# Designing a minibinder for an N-acetyltransferase domain-containing protein

The target was an N-acetyltransferase domain-containing protein.

Target sequence: MTELRTDRLTLRRWRDADLEPWAAMNADPEVREHLGDPLTREQSDASVARFQAEFDRRGYGWWAVEVQATGEFIGFAGLDEVDDGMPFTGVEIGWRLARPAWGQGYATEAALAVLAHGFDTLELAEILAVTTAANLRSQAVMRRIGMTRDPAEDFDDPAAPEGPLRPNVLFRIARGARG

Starting binder sequence: SRQFEVNMAEIERVARAGGPDAEEQVEEIYARSFEEALSSGEPFDAAEYRERMKRAAEEDSDPDAKRLAELFLAHDFGKVFRRVYKKHLEEQAQ

Predicted structure:
Amino acid sequence: MTELRTDRLTLRRWRDADLEPWAAMNADPEVREHLGDPLTREQSDASVARFQAEFDRRGYGWWAVEVQATGEFIGFAGLDEVDDGMPFTGVEIGWRLARPAWGQGYATEAALAVLAHGFDTLELAEILAVTTAANLRSQAVMRRIGMTRDPAEDFDDPAAPEGPLRPNVLFRIARGARG
Amino acid sequence: SRQFEVNMAEIERVARAGGPDAEEQVEEIYARSFEEALSSGEPFDAAEYRERMKRAAEEDSDPDAKRLAELFLAHDFGKVFRRVYKKHLEEQAQ
């Protein structure tokens, strides 16, 4: 199974020890501000089982992100297939980090490694990213890693309630647009 | 309102049988119910339905209703609804 390494981070498969800090992240309303309701422990554990199953099936997925210096789990980053209900198709990049890990460039660092893997190893022609229009932090990371948005591709999530989770934006990056 | 109904007996049968396809089979049962709701011409709001299920899982005195609400919340039915909704819009555009 593929493991990705950066200057400060290891992107790896999930371990039992990750379950508790991952559940803490999923119960944190600030971490989930743009993602909907907090998860129960059971829902959180089930997500890890699903992430591992998708890795087994596809050879890529959401990696657990570990800080090399401390061994600390801080969240996930990776790739997933866009669900078939979206008004576009392809492979999306995503990340979600614990609040204490914000502001240190970790999301950008992890995302760049994931892009390199997607383009160089998986030979993807393009990678997408989707987030709510209100999620300015994630959009900033998308711009820093070289992704661009076309406002004509903005869309509403019909499964989201009226409010800030409903308007969404789409970013794209083609292989060769960033080295 | 009770406009949206899911076939509880079919869900229980699939859950009891288990197997590698059980999750997909439950999703298909819900997908058919979403299709029927959208085709009815009456308003259907998947987010409001989800709020009803959250309330039922916490508060409903009927243990079967509570169990089904918990089952609904354990799956990503937002993904299922988006797929059905996209197909519905494509059919309206024809």

All structures and effects described here are model predictions, and none has been checked by experiment.

## Binder helices 3 and 4

The first mutant of the starting binder was A47→F/R50→H/K86→L. On helix 3, A47 had rested against target P161 and R50 had formed a salt bridge with target D37. On helix 4, K86 had lain against target G85 and hydrogen-bonded to the backbone of target D84 and M86. Predicted affinity fell sharply, and the starting design remained the current lead. The mutant could not be placed reliably on the target. Leucine's side chain cannot donate hydrogen bonds, histidine is usually uncharged and phenylalanine needs far more room than alanine, so any of the changes could have been responsible.

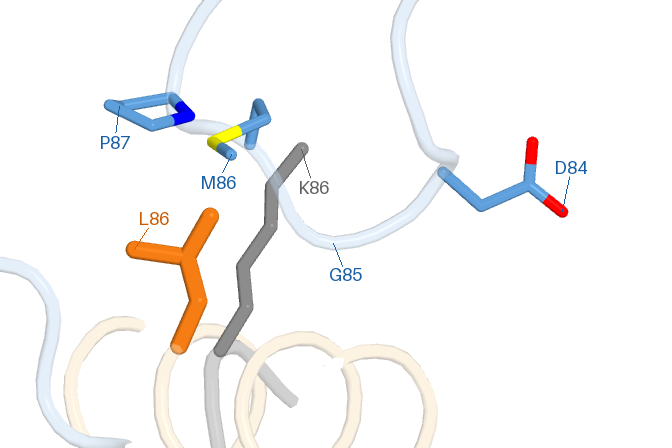
K86→L beside target D84, G85, M86 and P87, with the old side chain gray, the new one orange and the target's residues blue. Dashes in these pictures mark polar contacts in a single prediction; the discussion ignores those that don't recur across predictions.

A46→P/E70→F/H75→Y altered a position on helix 3 and two on helix 4, none of which had held a consistent contact with the target. It was predicted to boost binding greatly and became the current lead. Y75 lay against target L39, Q43, S47 and R50 and hydrogen-bonded to the backbone of Q43 and S47. P46 met target A159, while F70 only grazed target Q43.

Elsewhere, binder E23 and R67 gained salt bridges to target R50 and E42, respectively, and binder A74 met target Q43. Binder K54 lost its salt bridge to target D37, and binder L73 its hydrogen bond to target Q43. Tyrosine offers a broad ring and a hydroxyl that suit a partly polar helix surface, making Y75 a plausible source of the gain, although it was not tested alone.

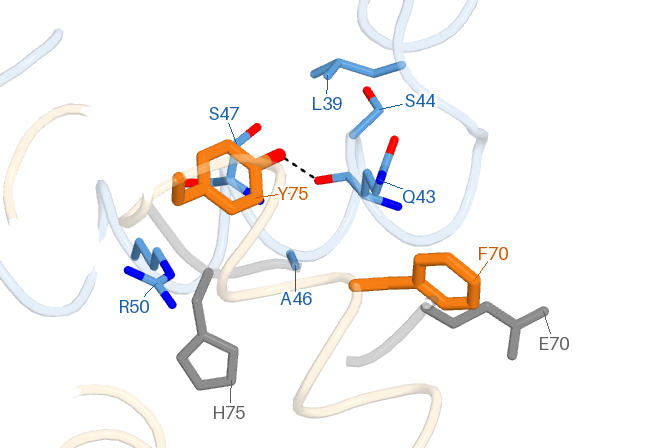
H75→Y and E70→F near target L39, Q43, S47 and R50, with the old binder laid onto the new pose.

In A47→R/K79→L, the replaced alanine had touched target P161, and the lysine, on helix 4, had touched target D83. Predicted affinity dropped far below that of the current lead, and no dependable binding arrangement emerged. Arginine may have been too large for the space beside the proline, and leucine removed a positive charge next to an aspartate.

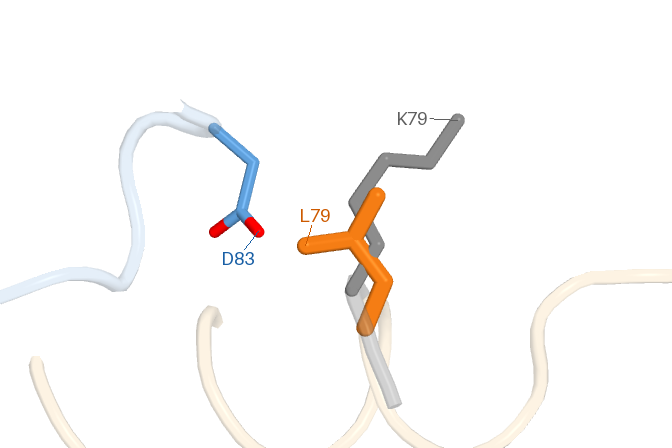
K79→L near target D83, with the mutant laid onto the earlier design's pose.

## Facing the target helix and the D83–M86 loop

The next mutant was Y49→F/Y75→G/F81→Y. Y49, on helix 3, had made no lasting contact, Y75 had spread across the target's Q43–R50 helix surface and L39, and F81, on helix 4, had covered target P158 and A159. The changes were predicted to diminish binding severely. F49 stayed clear of the target and Y81 kept the phenylalanine's contacts, but G75 lost all those of the tyrosine. The salt bridges from binder E23 and D76 to target R50 also disappeared. Position 75 was the likeliest cause, since glycine leaves no side chain to fill the interface and tends to destabilize helices.

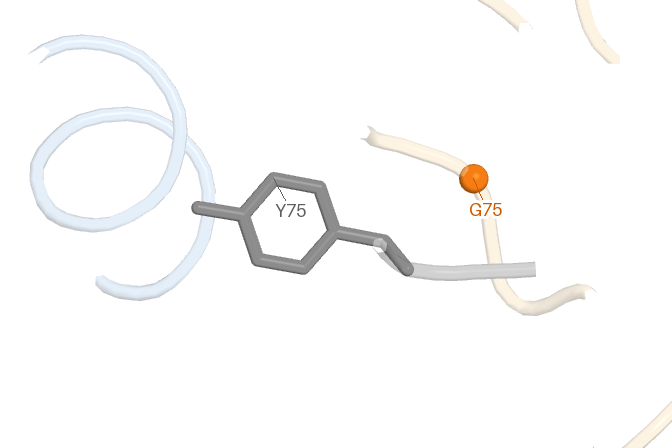
Y75→G, with the old binder laid onto the new pose and no target residue near enough to be drawn.

A47→R/K86→N replaced the alanine beside target P161 and the lysine that bonded to the backbone of target D84 and M86. A steep fall in predicted affinity followed, with the binder's position left uncertain. Asparagine can donate hydrogen bonds, but it is neutral and probably too short to reach as lysine did. Crowding by R47 was also possible.

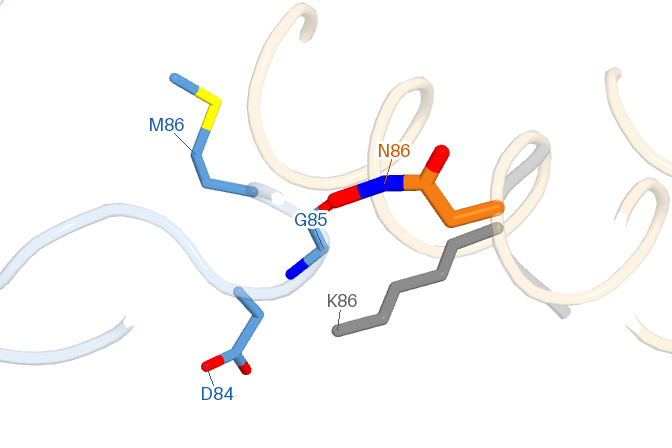
K86→N beside target D84, G85 and M86.

Y75→L/D76→V/K79→Y lay entirely on helix 4, where Y75 had bonded to the target helix, D76 had paired with target R50 and K79 had touched target D83. This mutant was predicted to diminish binding greatly, and it gave no trustworthy model of the complex. Leucine lacks the tyrosine hydroxyl, and the other changes removed charges that had complemented their neighbors on the target. Nonpolar bulk was apparently a poor substitute for this polar chemistry.

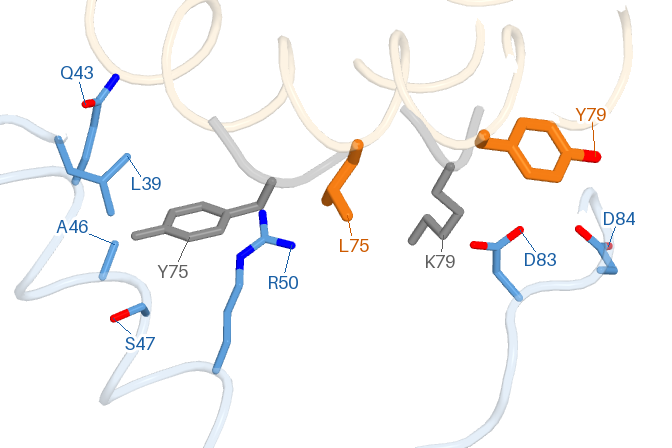
Y75→L and K79→Y near target Q43, S47, R50 and D83, with the mutant laid onto the earlier design's pose.

Also on helix 4, A74→N/R82→S changed an alanine touching target Q43 and an arginine reaching between two target loops. R82 had formed salt bridges with target D83 and D157 and lain against G85, M86, P158 and A159. Predicted affinity fell a long way, and the mutant found no convincing fit. Serine could neither span those loops nor balance their negative charge, which probably mattered most, although N74 may have contributed.

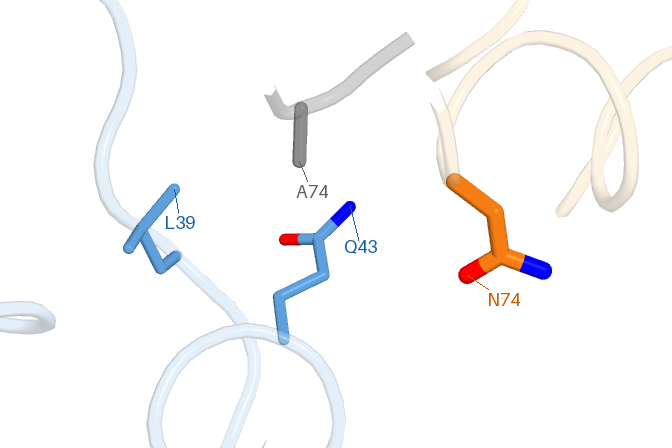
A74→N near target L39 and Q43, with the mutant laid onto the earlier design's pose.

R67→V/K79→P/R83→L replaced basic residues along helix 4. R67 had formed a salt bridge with target E42, while K79 and R83 had rested against target D83 and D84, respectively. The result was a large fall in predicted affinity, with no reliable placement. Each change took a positive charge away from an acidic partner, and a proline within the helix may also have bent it.

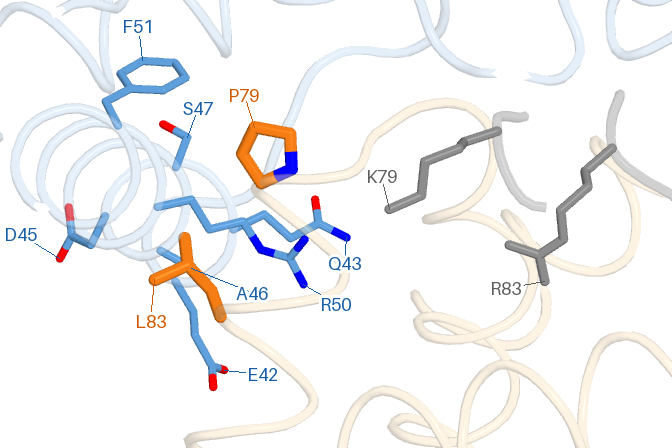
R83→L and K79→P, with the mutant laid onto the earlier design's pose and target E42, Q43, D45, A46, S47, R50 and F51 drawn.

## Around target Q43 and R50

M8→L/A74→I combined a change on helix 1, where M8 had no regular target contact, with one at the alanine beside target Q43. Predicted affinity rose, and this mutant became the current lead. L8 remained off the interface and I74 lay against target Q43. Binder R67 lost its salt bridge to target E42, and binder Y75 no longer rested on target Q43, though it kept the backbone hydrogen bond. Isoleucine may have filled the space beside the glutamine better than alanine, but an effect of L8 on the binder's fold could not be excluded.

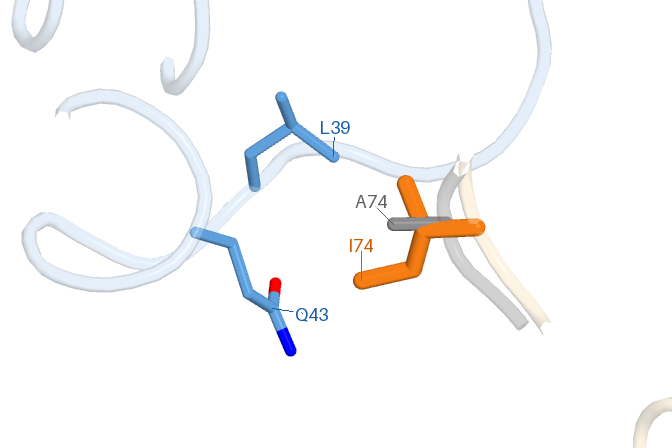
A74→I beside target L39 and Q43.

In E23→D/E58→A/D64→E, only E23, on helix 2, had engaged the target, through its salt bridge to R50. E58 on helix 3 and D64 on helix 4 had made no persistent contact. The mutant was predicted to diminish binding substantially. None of the new residues held on to the target, and the contacts of binder I74 with target Q43 and binder Y75 with target R50 were lost. Aspartate has the charge of glutamate but is one methylene shorter, so the likely problem was reach.

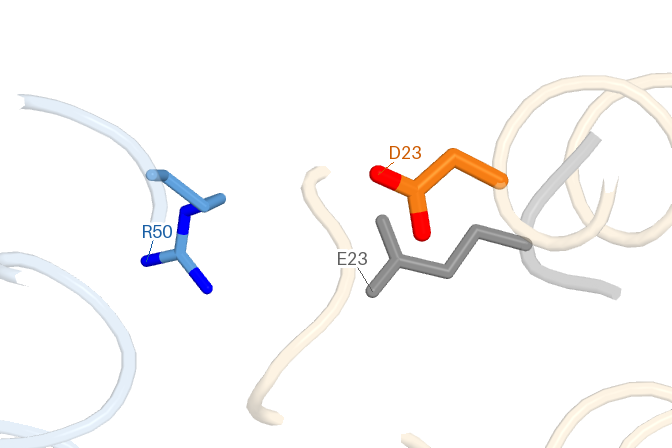
E23→D near target R50.

E23→D/F70→E again shortened the partner of target R50, and also replaced the phenylalanine that had brushed target Q43. Predicted affinity fell markedly. D23 only skimmed target R50, and E70 sat near the like-charged target E42. Binder L73 gained a backbone hydrogen bond to target Q43, and binder I74 reached target E42 and R50, but binder Y75 lost its bond to target Q43 and its close fit against S47 and R50. The missing salt bridge and the repulsion may together have shifted helix 4.

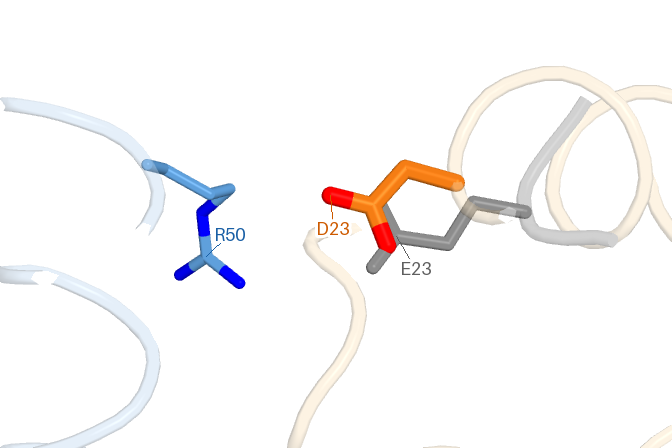
E23→D and target R50.

## The target loops and neighboring contacts

L71→R/R82→K changed a helix 4 leucine that had lightly touched target A46 and R50, along with the arginine bridging target D83 and D157. It was predicted to diminish binding, and the current lead was retained. R71 brought a positive charge close to target R50. K82 kept the salt bridge to target D83 and the contacts with G85, M86 and P158, but lost the bridge to D157. Binder R83 gained a salt bridge to target D84, while binder K86 lost its hydrogen bond to that residue. Arginine's broad guanidinium group probably spanned the two aspartates better than lysine's amine, although repulsion at position 71 could also explain the fall.

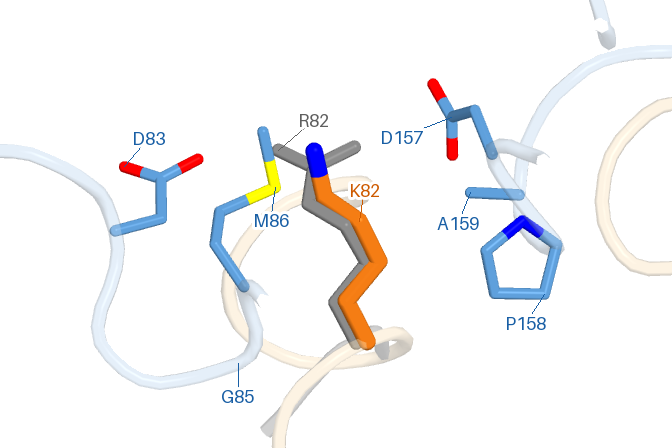
R82→K among target D83, G85, M86, D157, P158 and A159.

Before E23→D/P46→A/K86→F, the glutamate had paired with target R50, the proline had touched target A159 and the lysine had bonded to the target's D84–M86 backbone. Predicted affinity plunged, and the complex could not be modelled with confidence. Like leucine and asparagine, phenylalanine probably could not reproduce the lysine's hydrogen bonds. The shorter D23 and the loss of P46 were further possible causes.

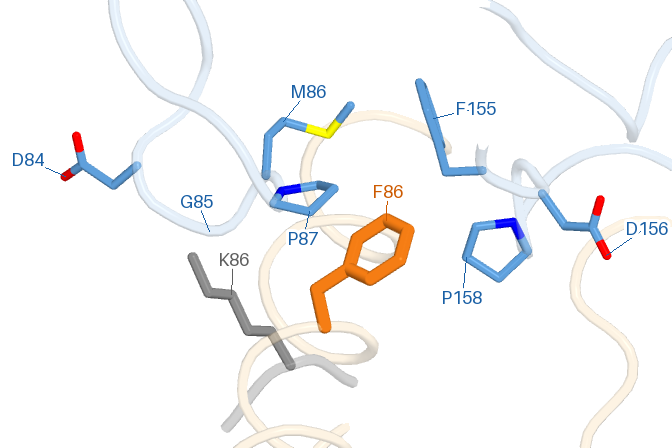
K86→F near target D84, G85, M86 and P158.

E51→I/I74→M/K79→R altered a helix 3 glutamate lying near the like-charged target D37, the isoleucine against target Q43 and the lysine against target D83. Predicted affinity fell relative to the current lead. I51 made no lasting contact, M74 touched target L39 instead of Q43, and R79 still met target D83. Any relief of repulsion was thus not enough. Flexible methionine may have fitted less snugly than isoleucine, but the contacts gave no clear explanation.

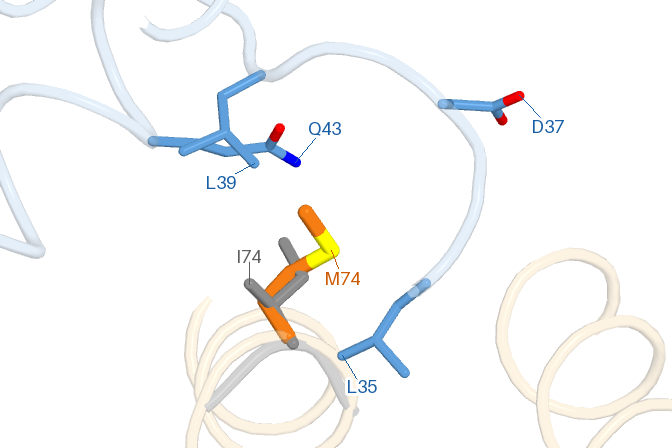
I74→M near target L35, D37, L39 and Q43.

E23→T/Y85→N replaced the glutamate paired with target R50 and a helix 4 tyrosine lying on target P158. The pair was predicted to diminish binding strongly. T23 lost touch with the target, and N85 scarcely reached the proline. Binder K54 and I74 gained contacts with target D37 and A46, respectively, but binder Y75 again lost its hold on target Q43, S47 and R50. Threonine, like aspartate, was probably too short at position 23, and asparagine lacked the aromatic face that stacks well on proline.

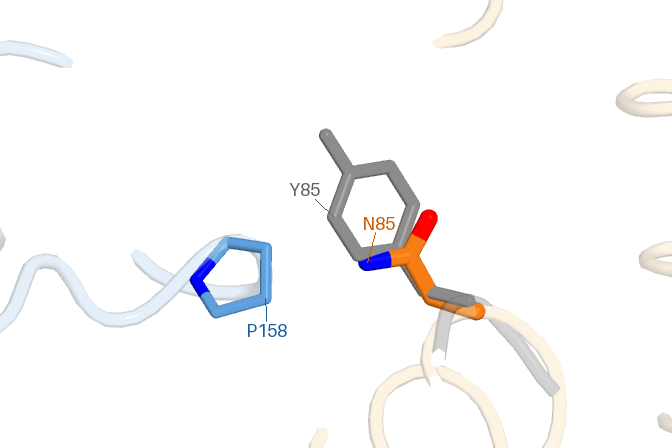
Y85→N beside target P158.

In F81→E/R83→Q, the phenylalanine had covered target P158 and A159, and the arginine had rested against target D84. Predicted affinity fell steeply, leaving no credible bound arrangement. Unlike the earlier tyrosine, which kept these contacts, glutamate at position 81 would bring a negative charge to a nonpolar patch next to target D157. Glutamine also removed a positive charge beside target D84, and either change could have been costly.

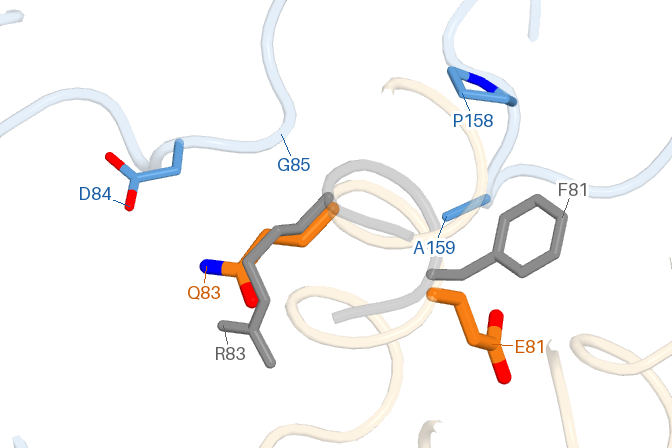
F81→E and R83→Q near target D84, G85, P158 and A159.

## What the target wants from a binder

The best design carried M8→L/A46→P/E70→F/A74→I/H75→Y. Its predicted affinity was far above that of the starting binder, and its interface was modelled with confidence.

Final binder sequence: SRQFEVNLAEIERVARAGGPDAEEQVEEIYARSFEEALSSGEPFDPAEYRERMKRAAEEDSDPDAKRLAFLFLIYDFGKVFRRVYKKHLEEQAQ

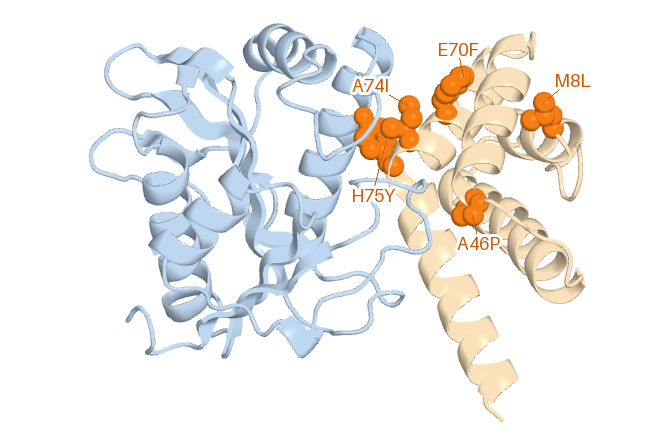
The final complex, with the target pale blue, the binder pale orange and the side chains that differ from the start as orange spheres.

Because every mutant combined changes, the preferences at single positions are inferences. Against the target helix, the predictions favor tyrosine at binder position 75, for both surface contact and backbone hydrogen bonding, and isoleucine at 74 beside target Q43. They favor acidic partners for target R50, with aspartate at binder position 76 and the longer glutamate at 23.

At the target's acidic loops, the predictions favor long, positive side chains: arginine at binder position 82 to bridge target D83 and D157, lysine at 86 to bond to the loop backbone, and basic residues at 79 and 83. The target's P158–P161 stretch appears to suit aromatic rings at binder positions 81 and 85, proline at 46 and a small residue at 47.

The predictions argue against shortening or neutralizing these charged side chains, removing the aromatic rings, crowding position 47, or placing an acid near target E42 or a base near target R50.